# Substitutions in a minibinder against a HicB antitoxin

The target is a HicB family antitoxin from a type II toxin-antitoxin system in Bacillota. The sequence used may represent a single domain.

Target: MNIDNFFGYSVRLNQLSEVDGGGWIASIPELRGCLADGQTPDEAYEELKTVLEFWLQVAKEEEKVVPQPMFYETIEYSGRIMLRMPKNLHRILAERAEHEGVSLNQYMVSLLSYNAGRLEQTATKSRNECRGHRRR

The site combines a helical face, where V51, F54, W55 and V58 lie among glutamates, with a strand carrying L35, A36 and D37. Loops around D20 and G33 border it. The 89-residue minibinder approaches through its helices 1 and 3.

Starting design: PSELEKFYRRIIKKRIRIFSRLLRRHLRGNERDPGSIPGLSEEQVETIRRYIRRGEEILRDGSYSLEELESFARDQYRFYLRLVEEAER

Computed backbone of the complex, before any changes:
């Protein structure tokens, strides 16, 4: 059985450090746990085809919902994520949200929105100053 | 060996490499890189070691039936997917 393509799923390639044994990891972000390794990017890519075949078989047997592929140009974001954080940070954010009279989620969204807006402003300034990491 | 036997052996072999990498990162994070390892429990670590040992035995011994290879490959992968799901909580 041969899978010739990835049916619209994205493929991510990452080089592994020598401490991790070297080589490459190929993965499909939409399909959690669908990843393979190889000594070269091509090997990892080809091995990922084999793993995808097996991932789909296991998912079918477990009656899991298989996420639809997000073709490169049609990325949809749900706006929902699961976030793990240190217990101390969780306490601090919860206490501050209570002090402000808002929910934890609302407080966190405000912080993220403010900082994301600041990063956008900083990027715009750098472009206007003809910025480059190499200082062109 | 049949095409299906080759397929399951390949799956088992690659997952052993992934598990070994998980263990190395877990041990390194506890001793060298604080906060770099998601909290694998002692029981999960021992289970990972057991899958590695059993998988290596299966790959060395050509006497295992197709059904045995398939069953192990599925159990190994189901456990791995559970680890991935739990790490996201």
């Amino acid at each position: 059985m041969n899978i010739d393509n990835f049916f619209g799923y994205s493929v991510r390639l990452n080089q592994l450090s020598e401490v991790d044994g070297g080589g490459w990891i190929a993965s499909i972000p939409e399909l959690r746990g669908c990843l393979a390794d190889g000594q070269t990017p091509d090997e990892a890519y080809e091995e990922l085809k084999t793993v995808l075949e097996f991932w789909l078989q296991v998912a079918k047997e477990e009656e899991k919902v298989v996420p639809q592929p997000m073709f490169y140009e049609t990325i949809e974001y749900s706006g929902r994520i699961m976030l793990r954080m240190p217990k101390n940070l969780h306490r601090i954010l919860a206490e501050r949200a209570e002090h402000e009279g808002v929910s934890l989620n609302q407080y966190m969204v405000s912080l993220l929105s403010y900082n994301a807006g600041r990063l956008e402003q900083t990027a715009t300034k750098s472009r206007n100053e003809c910025r480059g990491h190499r200082r062109r | 060996p049949s095409e299906l036997e080759k397929f399951y052996r390949r799956i088992i072999k690659k997952r052993i490499r992934i598990f070994s990498r998980l263990l190395r990162r877990h041990l390194r994070g506890n001793e060298r890189d604080p906060g770099s390892i998601p909290g694998l429990s002692e029981e999960q670590v021992e289970t990972i070691r057991r899958y590695i040992r059993r998988g290596e035995e299966i790959l060395r011994d050509g006497s295992y039936s197709l059904e045995e290879l398939e069953s192990f490959a599925r159990d190994q992968y189901r456990f791995y997917l559970r680890l991935v799901e739990e790490a996201e909580r």

All structures and binding changes here come from computation, with none measured experimentally. Each variant makes a single substitution in the working design, the best so far, and is compared with it.

## 1. Y8K

Y8K, in binder helix 1, is predicted to diminish binding sharply. The tyrosine rests against target F54, whereas the lysine variant yields no reliable bound structure. A flexible, charged side chain may be unwelcome beside this aromatic surface, though there are no new contacts to check that against. Y8 stays.

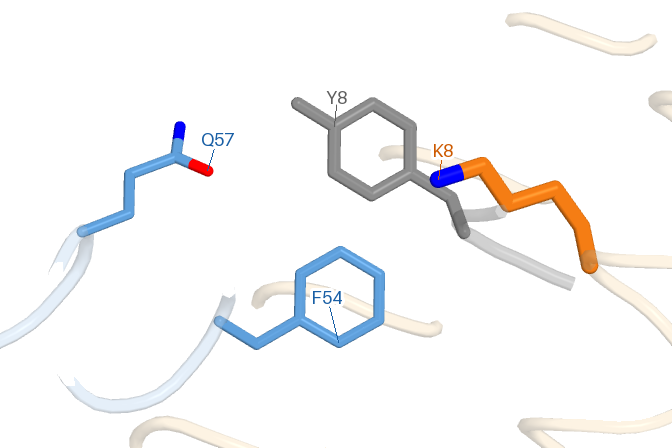
Y8K near target F54 and Q57, with the old side chain in gray, the new one in orange and target residues in blue. Throughout, dashed lines are the polar contacts of just the one model drawn; the text goes by what most predictions agree on, which may be fewer bonds.

## 2. F7Y

With F7Y, also in helix 1, predicted affinity falls. The phenylalanine touches target T50, E53 and F54, but tyrosine keeps only T50. Elsewhere, binder R15 loses its hydrogen bond to the target L35 backbone, and binder R74 leaves F54. The added hydroxyl may keep the ring from seating properly, and F7 remains.

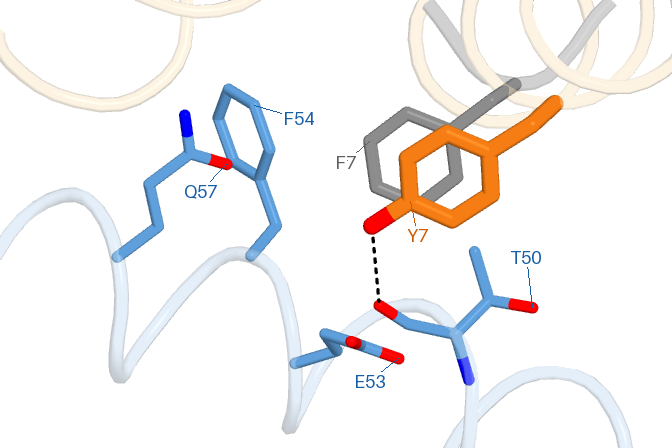
F7Y with target T50, E53, F54 and Q57.

## 3. F7W

Predicted binding is reduced by F7W. Tryptophan keeps target T50 and F54, trading E53 for M1. Binder L81 gains contact with target W55 and V58, but the same R15 and R74 contacts disappear. Both replacements enlarge the side chain, suggesting that phenylalanine already fills the available room, so it stays.

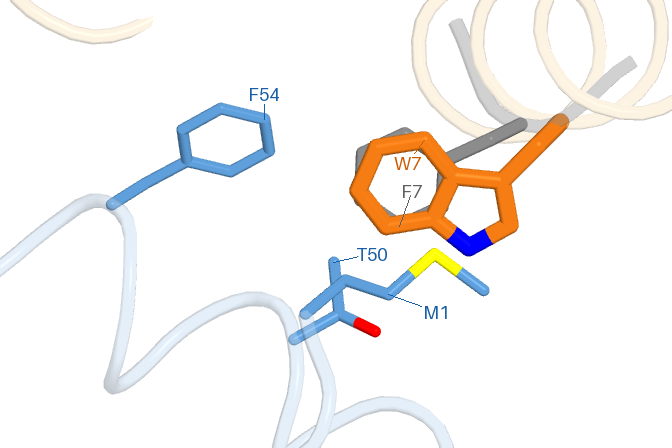
F7W with target M1, T50 and F54, the old binder overlaid on the new pose.

## 4. R74H

R74H, in helix 3, leaves predicted binding essentially unchanged. Arginine lies against target F54, hydrogen-bonds to Q57 and forms a salt bridge with E61. Histidine still touches F54 and hydrogen-bonds to E61, which may be enough. The R15 hydrogen bond vanishes here too, so its loss alone probably does not explain the position 7 results. The working design keeps R74.

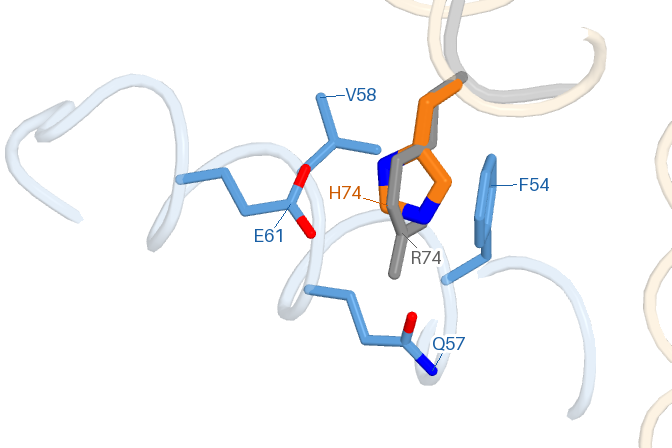
R74H beside target F54, Q57, V58 and E61.

## 5. R24N

Predicted affinity holds steady with R24N in helix 1. Arginine only grazes the target loop at V19, D20 and G21, and the shorter asparagine makes no lasting contact. There seems to be little to lose here. The substitution is not adopted.

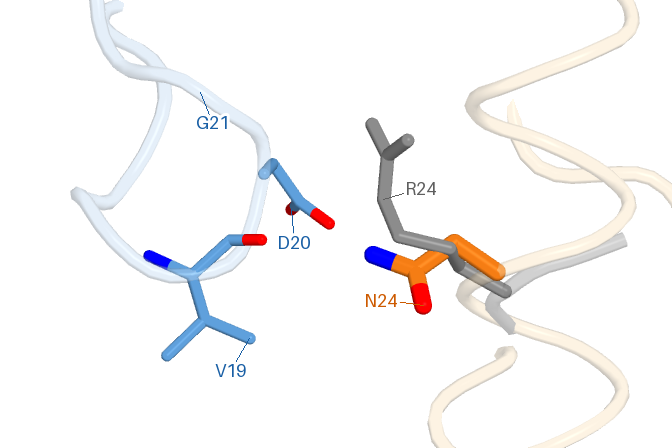
R24N and the target loop residues V19, D20 and G21.

## 6. Y80F

Y80F, in helix 3, is predicted to boost binding. Tyrosine contacts target G33, while phenylalanine reaches both G33 and L35. Binder R21 also gains a hydrogen bond to the target G22 backbone. These shifts could reflect a slightly different seating of the binder, but they do not establish the cause of the gain. F80 enters the working design.

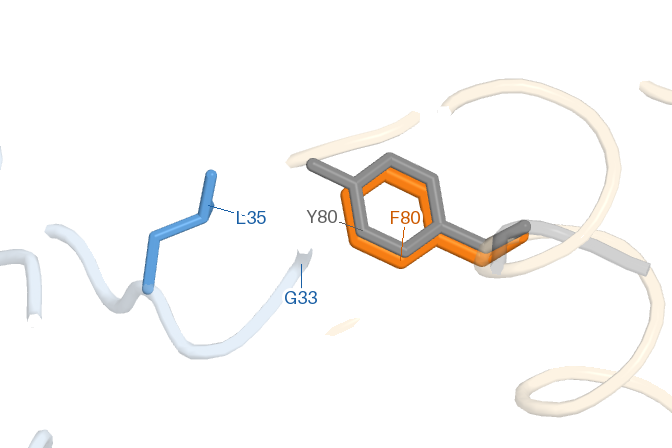
Y80F beside target G33 and L35.

## 7. Y77K

Predicted affinity falls steeply with Y77K in helix 3. Tyrosine nestles against target F54, W55 and V58 and hydrogen-bonds to the G33 backbone. With lysine, no dependable complex emerges. The likely problem is exchanging a broad ring for a charge in a nonpolar pocket, where shedding water is costly. Y77 is retained.

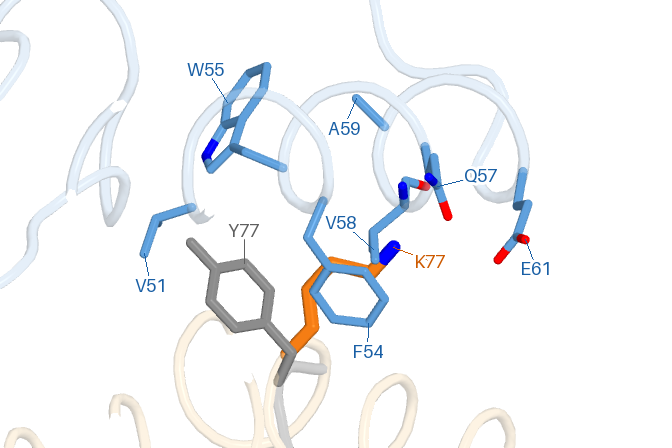
Y77K overlaid on the earlier design's pose, with target V51, F54, W55, Q57, V58, A59 and E61.

## 8. R21Q

R21Q, in helix 1, greatly reduces predicted binding. Arginine lies along target L16 and D37, forms a salt bridge with D37 and hydrogen-bonds to the backbones of D20 and G22. The glutamine variant cannot be placed on the target with confidence. Shorter and uncharged, glutamine presumably cannot tie strand and loop together as arginine does. R21 stays.

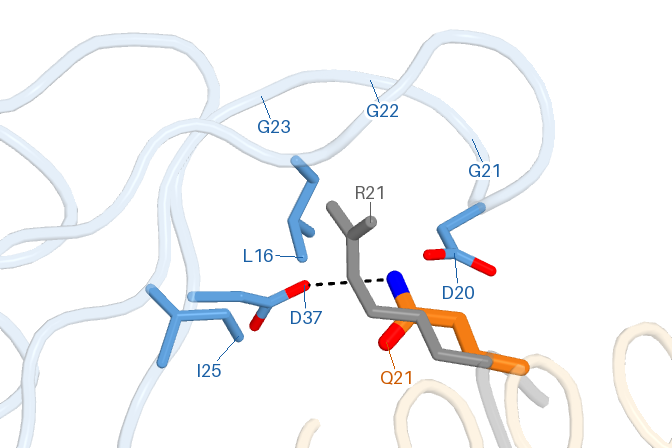
R21Q among target L16, D20, G21, G22, G23, I25 and D37.

## 9. R78L

Predicted binding is improved by R78L in helix 3. Arginine forms salt bridges with target E61 and E62. Leucine gives these up, remains against E62 and adds contact with V58. Elsewhere, binder Y8 gains a hydrogen bond to target Q57 and binder Y77 touches V51, while binder R74 loses several contacts.

Exposed salt bridges often contribute little because water competes for both charges, so covering nonpolar V58 may be worth more. L78 is carried forward.

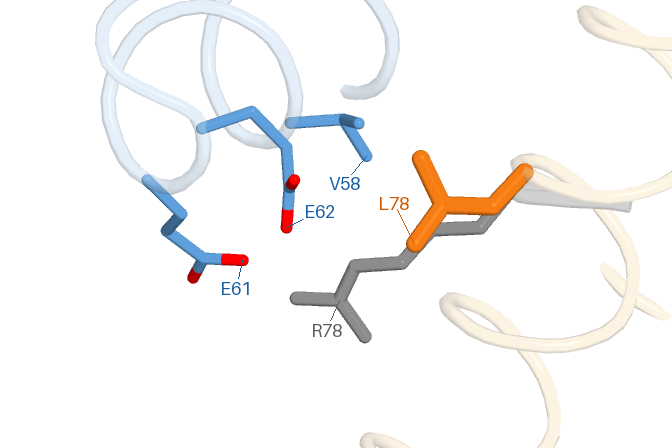
R78L facing target V58, E61 and E62.

## 10. K14I

With K14I in helix 1, predicted affinity rises. In the working design, lysine touches target E47, T50 and V51 and forms a salt bridge with E47. Isoleucine fits against A36, E47 and V51, and binder R17 takes over the pairing with E47. A branched hydrocarbon plausibly suits the space between the target's strand and helix, while the nearby acid still has a partner. I14 joins the working design.

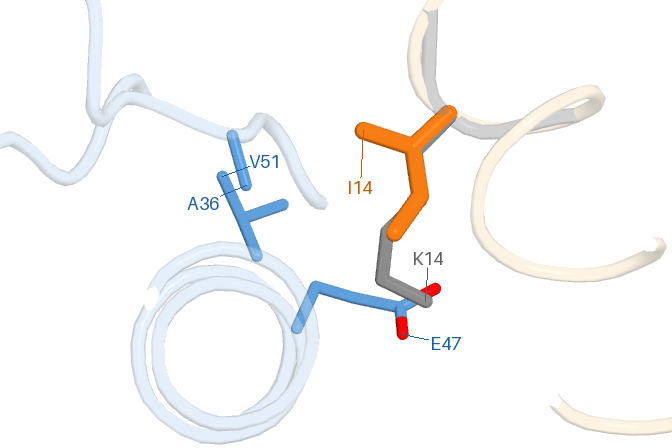
K14I with target A36, E47 and V51, the old binder overlaid on the new pose.

## 11. E88D

E88D, at the end of helix 3, makes no real difference to predicted binding. Glutamate lies against target R32 and forms a salt bridge with it. The shorter aspartate keeps just the salt bridge, suggesting that the extra length matters little. E88 remains.

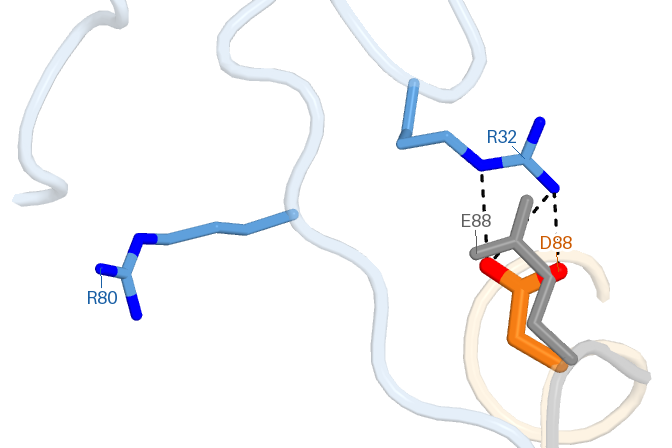
E88D near target R32 and R80.

## 12. F80Y

F80Y restores the original tyrosine, and predicted binding is about the same. Both rings now touch target G33 and L35. The earlier gain from Y80F therefore does not reflect a general penalty on the hydroxyl, and may have depended on the design at that stage. The working design keeps F80.

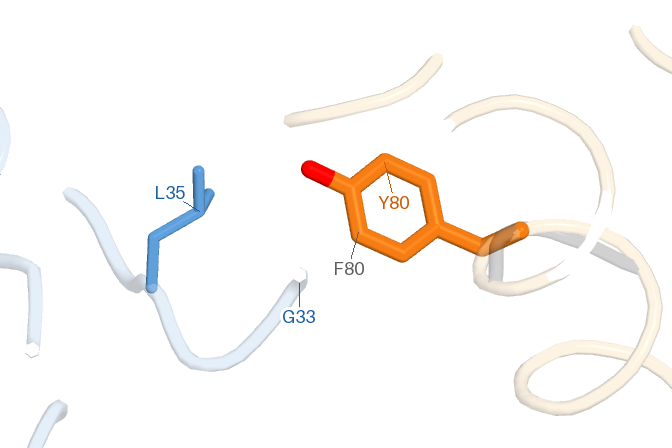
F80Y beside target G33 and L35.

## 13. F80E

Predicted affinity barely moves with F80E. Glutamate loses the ring's contact with target L35 and only brushes G33. Even a charge is tolerated, so this packing appears dispensable in the present design, and the contacts leave the earlier gain unexplained. F80 stays.

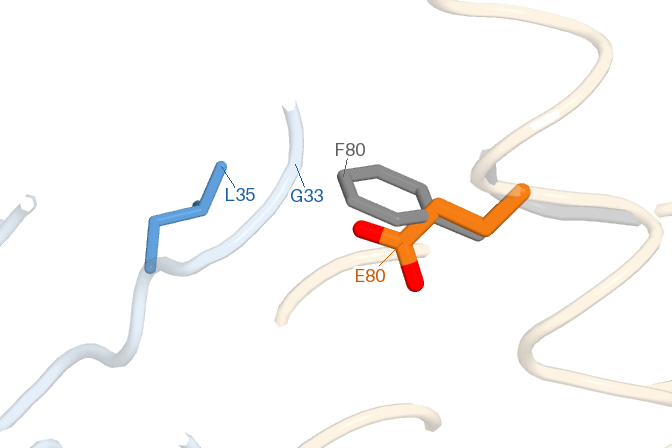
F80E with target G33 and L35.

## 14. Y8H

Y8H leaves predicted binding much as it was. Tyrosine touches target F54 and now hydrogen-bonds to Q57, whereas histidine scarcely reaches either. Those contacts thus seem optional. The large drop with Y8K may have come from lysine's charge or flexibility, although that substitution was made in an earlier design. Y8 is kept.

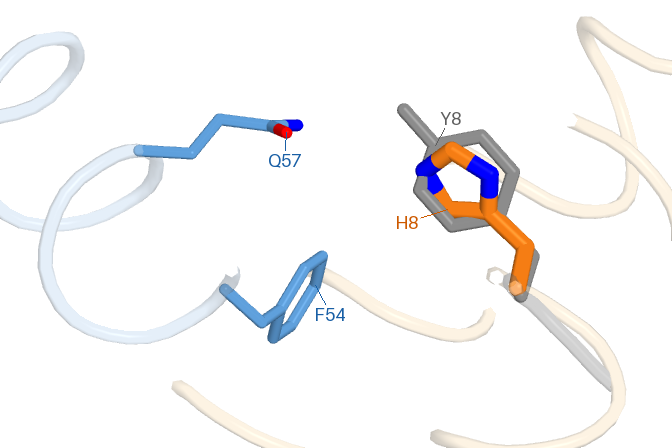
Y8H near target F54 and Q57.

## 15. E85D

Predicted binding is unchanged by E85D in helix 3. Glutamate forms a salt bridge with target K64, and aspartate pairs with target R32 instead. With a basic residue available in either direction, one pairing seems to replace the other. E85 remains.

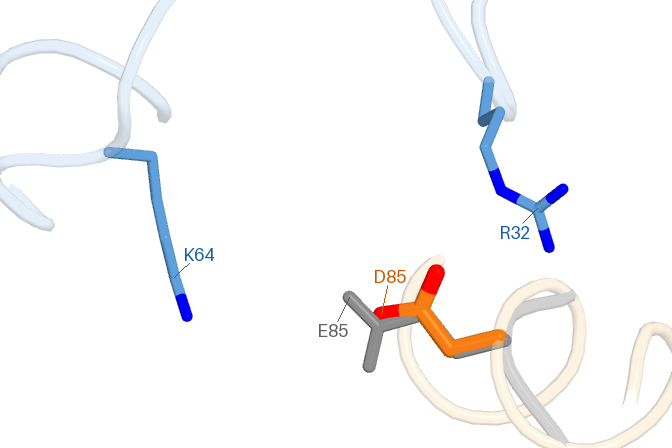
E85D with target R32 and K64.

## 16. Y77F

With Y77F, predicted affinity stays level. Phenylalanine gives up the hydrogen bond to the target G33 backbone but preserves the packing against V51, F54 and W55. Read alongside Y77K, this suggests that the ring matters far more than its hydroxyl. The working design retains Y77.

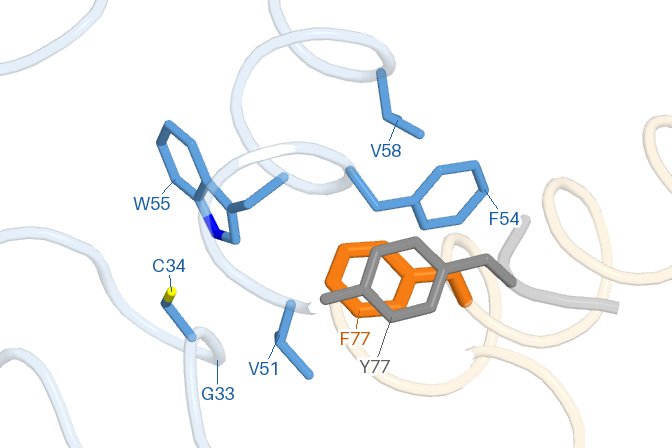
Y77F among target G33, C34, V51, F54, W55 and V58.

## 17. R28L

R28L, in helix 1, has no clear effect on predicted binding. Leucine keeps arginine's contact with target V19 but loses the hydrogen bond to its backbone and the salt bridge with D20. Binder R24 gains a hydrogen bond to the target E18 backbone, which may compensate. R28 stays.

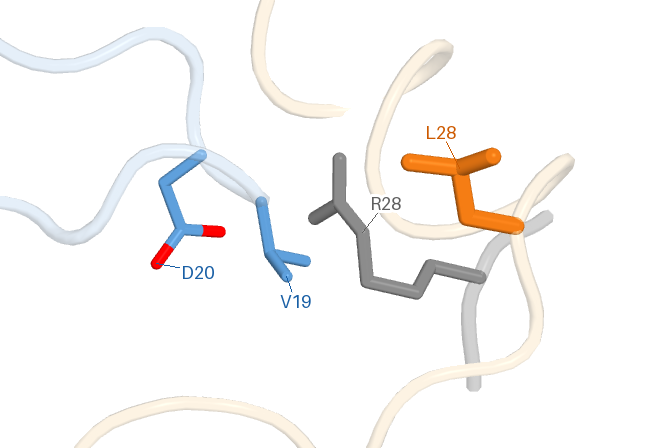
R28L beside target V19 and D20.

## The final design

The best design is the one reached in variant 10, carrying K14I, R78L and Y80F. Its modelled interface is confident, and its predicted binding is greatly improved over the start.

Final design: PSELEKFYRRIIKIRIRIFSRLLRRHLRGNERDPGSIPGLSEEQVETIRRYIRRGEEILRDGSYSLEELESFARDQYLFFLRLVEEAER

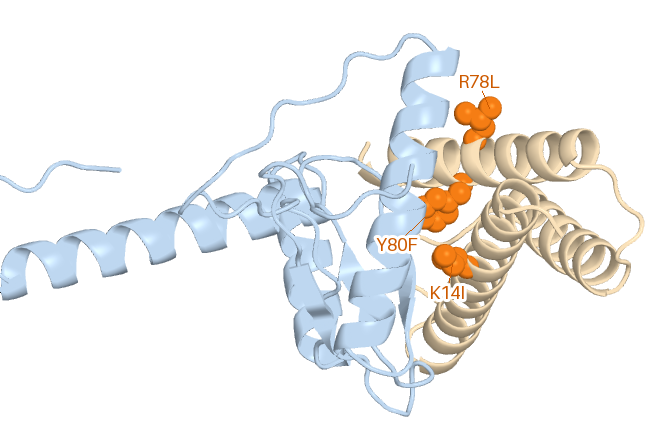
The final complex, with the target in pale blue, the binder in pale orange and side chains that differ from the start as orange spheres.

## What this target wants from a binder

The predictions favor nonpolar coverage of the target's helical face. Binder position 77 calls for an aromatic ring against V51, F54 and W55, with tyrosine or phenylalanine serving. Position 7 prefers phenylalanine to larger rings. Isoleucine at 14, against target A36 and V51, and leucine at 78, against V58, are favored over the basic residues they replace.

Among polar contacts, the predictions most clearly favor binder R21, which links target D37 to the neighboring loop backbone. Binder positions 24, 28, 74, 85 and 88 tolerate the substitutions tried, as does position 80 in the final design. Position 8 accepts tyrosine or histidine.

The changes to avoid, on these predictions, are lysine at binder positions 8 or 77, a bulkier ring at 7 and glutamine at 21. Although the site is rich in acids, a binder need not pair with every one, and covering the nonpolar surface between them can be the better choice.